# Side-chain choices in a minibinder against a chitin-binding domain protein

The target is a chitin-binding type-3 domain-containing protein from Pseudomonadota: MNLEELIAKTCVIGVSYFDTNGELMKQTQFAGQVLKVDAELGITVQLRHTDTSVQQADFIVPPNLDAWFKAPPGHYKHAPSGVDMENPDYLVTWNVYRTQENKPEGQHEWWEWVPNTERPQVGQDAGAG

The starting minibinder has 86 residues: LDLEELVYEAMKSSLAPDFKIEHEKIGNYLIFKAVAGDGYVDVIIEEVGGKYDLRQYSKARDDEEFGFMQSLQNHIDRLLKRAEKQ

Modelled complex:
Amino acid sequence: MNLEELIAKTCVIGVSYFDTNGELMKQTQFAGQVLKVDAELGITVQLRHTDTSVQQADFIVPPNLDAWFKAPPGHYKHAPSGVDMENPDYLVTWNVYRTQENKPEGQHEWWEWVPNTERPQVGQDAGAG
Amino acid sequence: LDLEELVYEAMKSSLAPDFKIEHEKIGNYLIFKAVAGDGYVDVIIEEVGGKYDLRQYSKARDDEEFGFMQSLQNHIDRLLKRAEKQ
């Protein structure tokens, strides 16, 4: 698989965020369609939200294909995240680690994006709906 | 587009439309300040010896905006790394 093959494909994206102690802080899910790809800048996904009043934004993930898995057929739903997608082409998971200590009051911090190379749980857990 | 414009466009595409974004160049620094309500993103880029140092300070108004702000940091970092190769 190469980056260009992703253009126009649909996906459900799961992102887990970890603090400097390695503890899970939060998880987010997004659903969308790949709009464009760039080997240096990343993969741009046009998000689709079930609440049509929510303004759609583009979400960019790093260009590492190791995070991309063909989605098993199914209905992927997660109402809190506005995810409701039938038979997405791919499931995508990223772990995002706070690697630089933040100062109180939202001072400078750094986040590292690491592909989750294990079979994704985000879409699997939601796929029964 | 030059680096300042590329970073501005990245911020425009990743942030909600109610963000007001100001930017300026002062010496070897590029400085971006974006504000919407109590949410903000400040991006400070310093050029030293042909390398760029990125600092980002932010406060998201909700979890979705938090995700976009972290994606933005990665996107800007990649723009800077590409610029270093030129």

The binder lays helix 2 across target strands bearing the aromatic residues Y17, F30, F59, W111 and W113 and the aliphatic L41 and I60. Binder strand 4 meets the target loop from Q107 to W110. All structures and changes in binding described here are predicted rather than measured. Each mutant is compared with the working design, the best so far.

## Strand 4 and the early turns of helix 2

Which is predicted to bind more strongly, the V48->I + S58->R mutant or the starting design?

The starting design, so it stays. Binder position 48, in strand 3, makes no lasting target contact with either side chain. On strand 4, arginine forms a salt bridge with target E109 where serine had no steady partner. That gain does not explain the decline, and neither mutation can be blamed individually.

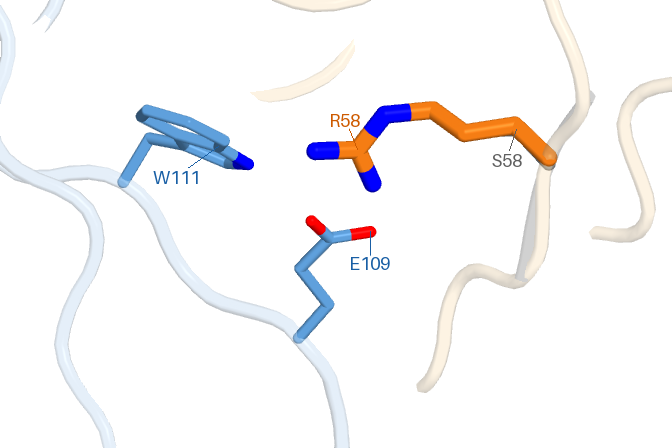
S58->R beside target E109 and W111, with the old side chain gray, the new one orange and target residues blue. Only one of the repeated predictions is pictured each time, with dashes for its possible hydrogen bonds; the text follows the consensus of the predictions, so the two can differ.

Is predicted binding worse or better with F66->V?

Far worse, and F66 is kept. Its ring rests against target Y17, K26 and W111, whereas valine only grazes Y17. Binder Q70 also loses its hydrogen bond to target W111, and binder R55 its contact with target H108. Valine is probably too short to fill this aromatic patch.

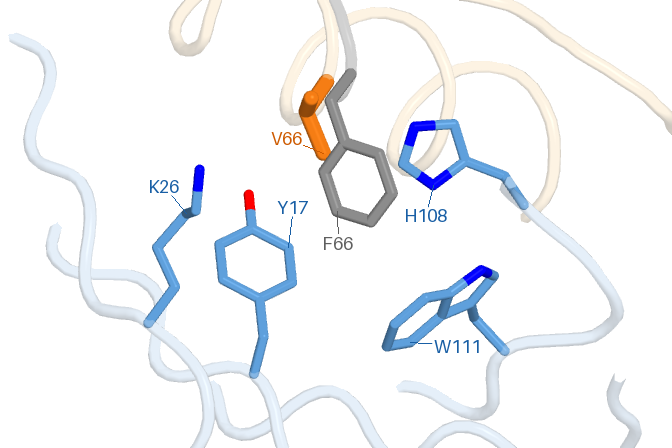
F66->V with target Y17, K26, H108 and W111.

Is the binder improved by F68->L?

The prediction says so, and L68 enters the working design. Leucine keeps the contacts with target A57 and F59, though here it gives up L47. On helix 1, binder S13 now touches target D58, and binder S14 hydrogen-bonds to that residue's backbone. The smaller side chain may let helix 1 settle closer.

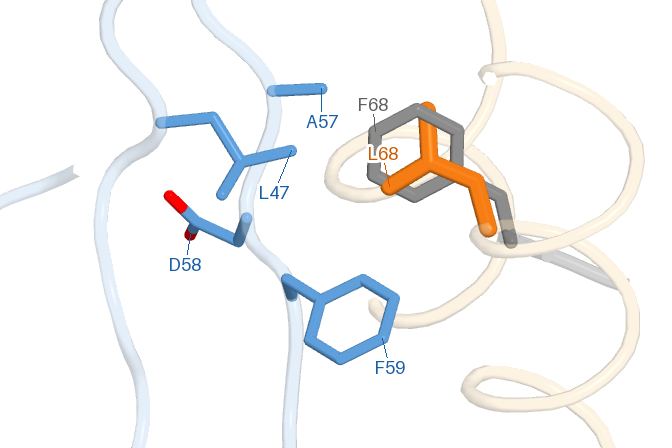
F68->L with target L47, A57, D58 and F59.

## Farther along helix 2, and the binder loop

How does R78->M rank against the working design?

The working design is expected to bind more strongly, so R78 stays. Arginine hydrogen-bonds to the backbone of target E40 and lies against L41, P62 and P63. Methionine touches target L41, G42 and P62, but its side chain cannot donate that bond, a plausible reason for the decline. Binder E64 also parts from target F30.

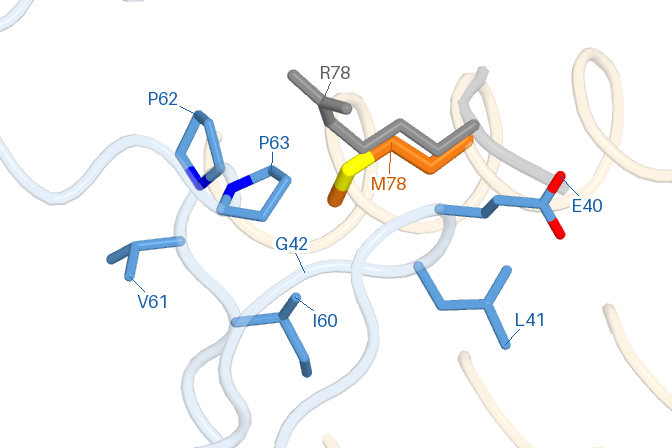
R78->M with target E40, L41, G42, P62 and P63.

Does P17->R make modelled binding worse or better?

Neither, and proline remains. Both residues touch target Q55 from a binder loop, and arginine adds a backbone hydrogen bond to it. That bond may do little more than replace one to water.

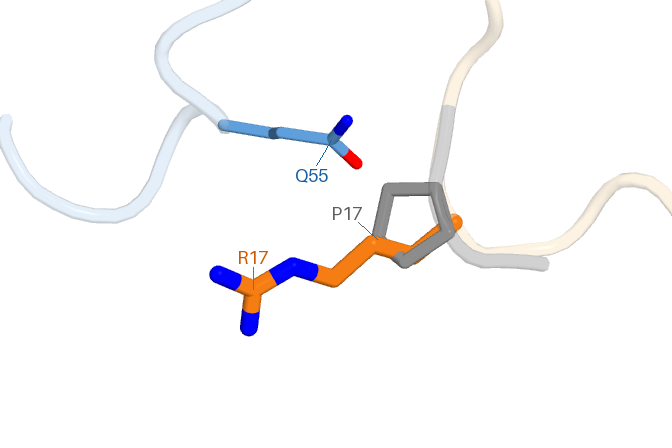
P17->R beside target Q55.

## The middle of helix 2

Does N74->Y improve the binder?

Predicted binding improves, and Y74 is carried forward. Asparagine touches only target W113, while tyrosine also reaches I60, V61 and P62. Covering this nonpolar surface seems to outweigh the contacts that binder R78 loses with target P62 and P63, and binder R82 with target E40.

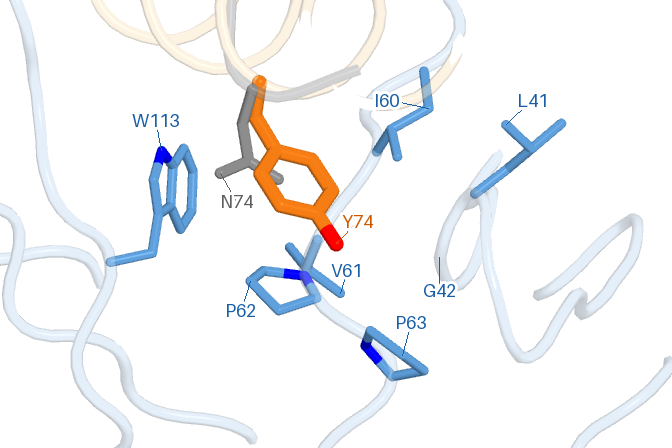
N74->Y with target I60, V61, P62 and W113.

Which is expected to bind more strongly, the S71->L mutant or the working design?

The working design, by a wide margin, so S71 stays. Serine sits against target F59 and W113 and hydrogen-bonds to the backbone of I60. Leucine keeps both aromatic neighbours and adds target F30, but the bond disappears, as does the packing of binder S13 against target D58. The likely costs are crowding and a buried backbone group left without a partner.

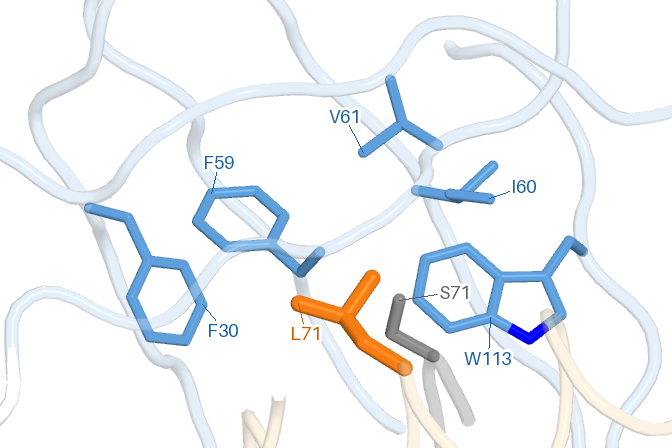
S71->L with target F30, F59, I60 and W113.

## Along the target's H108 and W110 loop

Is computed binding worse or better with Q73->E?

It is about the same, and Q73 is retained. From helix 2, glutamine hydrogen-bonds to the backbones of target E109 and W111 and leans on W110. Glutamate keeps the last two interactions but, lacking the amide donor, loses the first, which appears dispensable.

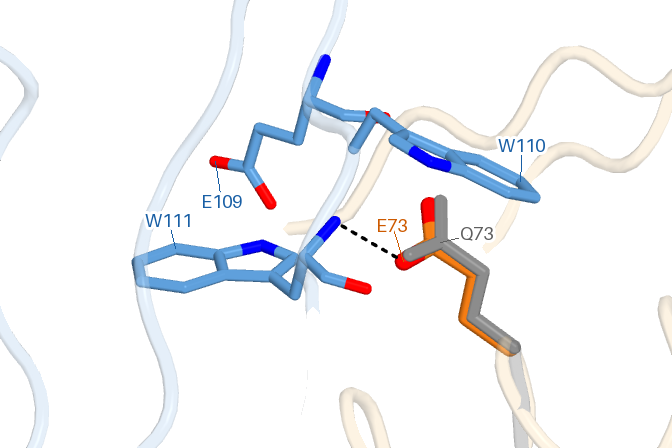
Q73->E with target E109, W110 and W111.

Is D77->E an improvement?

Apparently not, since predicted binding hardly moves, and D77 stays. Both acids rest against target W110 from helix 2, and the extra methylene finds no new partner.

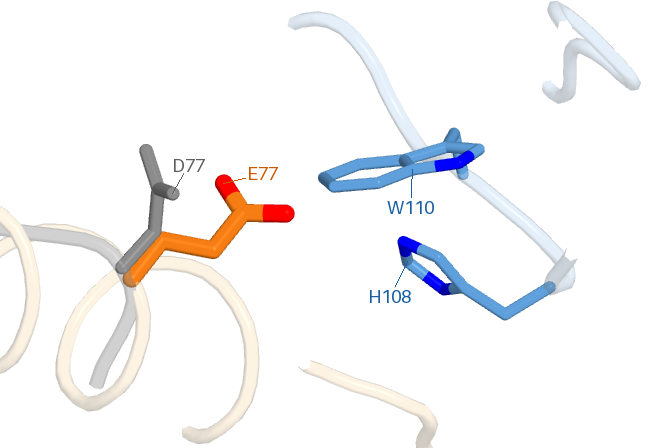
D77->E with target H108 and W110.

Where does Y57->N rank beside the working design?

The two are predicted to be equivalent, so Y57 is kept. Tyrosine lies against target H108, while asparagine only brushes H108 and E109. Its strand 4 neighbour, binder S58, gains hydrogen bonds to target E109, which may offset the lost packing.

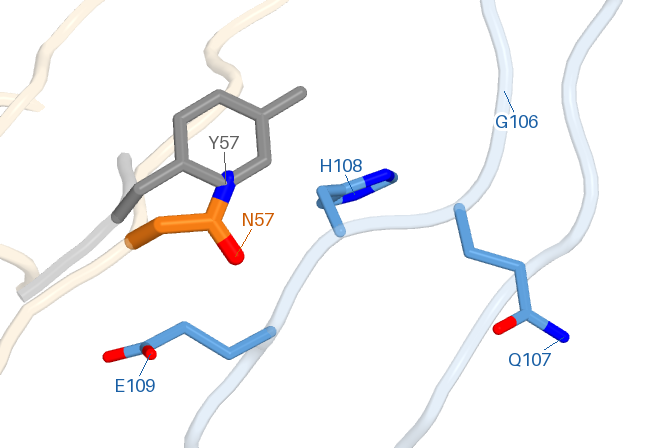
Y57->N with target Q107, H108 and E109.

Does R55->L weaken or strengthen predicted binding?

Neither, and R55 remains. Arginine reaches target H108 from strand 4, whereas leucine has no persistent contact with the target. This suggests that the original contact contributes little.

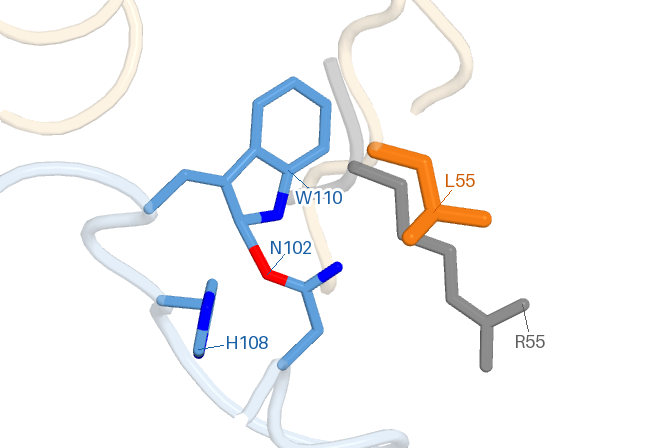
R55->L with target N102, H108 and W110.

## Helix 2 over the target's hydrophobic strands

Is the binder improved by H75->F?

It appears not, as modelled binding is about level, and H75 stays. Histidine touches target I60. Phenylalanine adds target L41, and binder Y74 gains a hydrogen bond to that residue's backbone. These extra contacts bring no clear benefit.

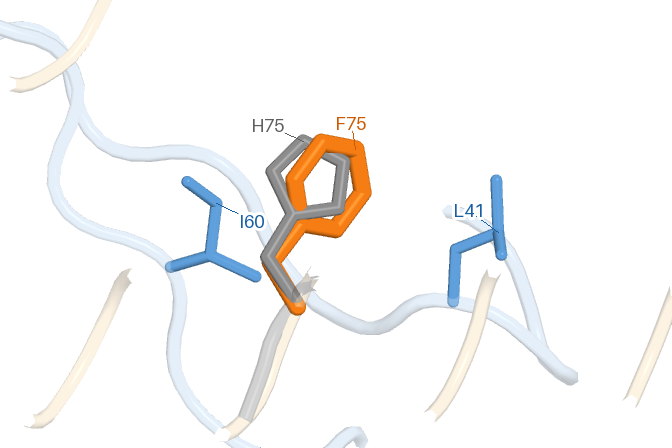
H75->F with target L41 and I60.

Which has the stronger predicted binding, Y74->A + H75->W or the working design?

The working design, so neither mutation is kept. Alanine retains only target W113, giving up I60, V61 and P62, while tryptophan touches L41 as well as I60. Binder R78 shifts its hydrogen bond from the backbone of target E40 to that of L41. Losing the tyrosine ring is a plausible cause, given its earlier benefit, but the two mutations are not separated here.

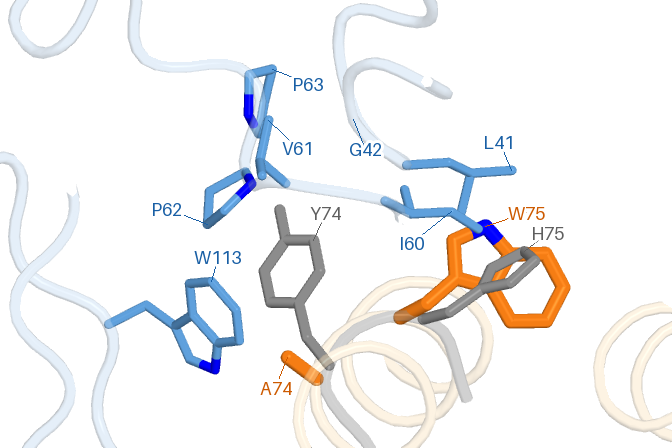
Y74->A + H75->W with target L41, I60, V61, P62 and W113.

Is binding expected to be worse or better with Q70->V + H75->F?

Better, and both join the working design. Valine gives up glutamine's hydrogen bond to target W111, but still touches Y17 and W111 and adds W113. Phenylalanine again spans target L41 and I60, and binder Y74 gains packing and a hydrogen bond with target L41. Since H75->F alone changes little, the gain probably comes from placing nonpolar valine among aromatic rings, although the pair may act together.

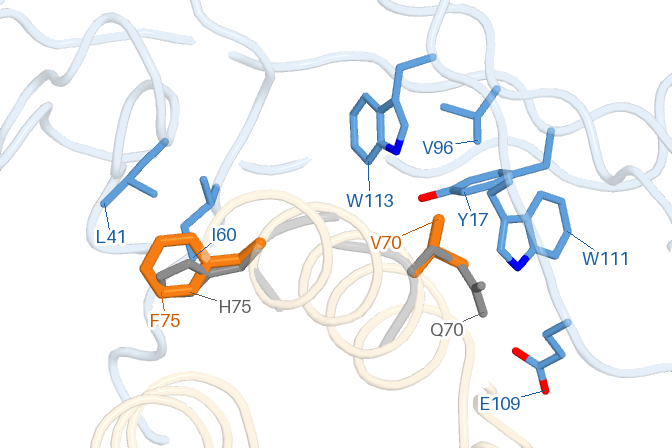
Q70->V + H75->F with target Y17, L41, I60, W111 and W113.

## Beside target Q55 and I60

Does P17->E improve the binder?

The prediction shows no real change, so P17 stays. Like arginine at this loop position, glutamate keeps the contact with target Q55 and adds a backbone hydrogen bond. Opposite charges fare alike, suggesting that charge matters little here.

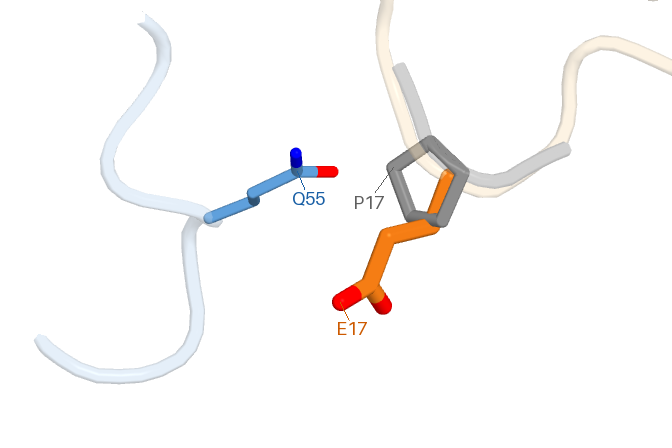
P17->E beside target Q55.

How does F75->R rank against the working design?

Their computed binding looks equivalent, and F75 is retained. Arginine still touches target I60 but leaves L41, as does binder Y74. Binder S14 also loses its bond to target D58. The hydrocarbon part of arginine may supply enough packing, and this tolerance supports V70 as the main source of the paired gain.

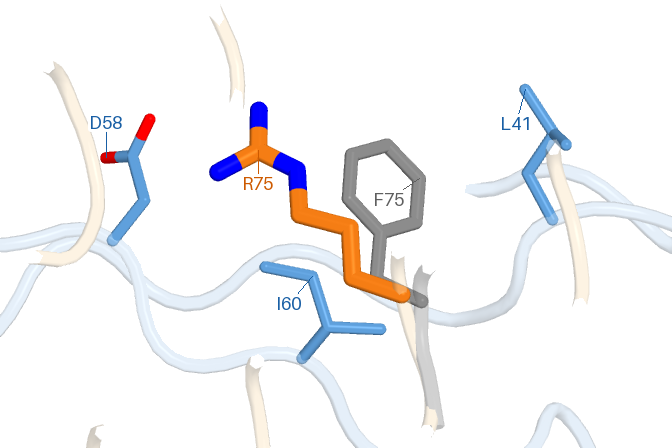
F75->R with target L41, D58 and I60.

## The whole interface

The best design carries F68->L + Q70->V + N74->Y + H75->F. It is predicted to bind far better than the start, with a confidently modelled interface.

Its sequence is: LDLEELVYEAMKSSLAPDFKIEHEKIGNYLIFKAVAGDGYVDVIIEEVGGKYDLRQYSKARDDEEFGLMVSLQYFIDRLLKRAEKQ

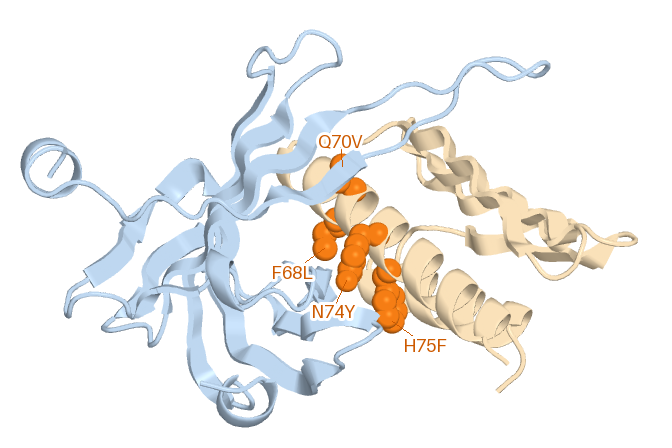
The whole complex, with the target pale blue, the binder pale orange and side chains that differ from the start as orange spheres.

The predictions favor a helix 2 whose side chains are sized to their individual sites. They prefer an aromatic ring at binder position 66, against target Y17, K26 and W111, and another at binder position 74, across target I60 to P62 and W113. Leucine does better than phenylalanine at binder position 68, and a compact nonpolar residue probably suits position 70. Binder S71 and R78, which hydrogen-bond to the target backbone, are worth keeping.

Binder positions 17, 55, 57, 73, 75 and 77 tolerate the single mutations tried. The changes to avoid are shrinking the ring at 66, and probably at 74, replacing R78 with a side chain that cannot donate its hydrogen bond, and putting a bulky nonpolar residue in place of the small, polar S71.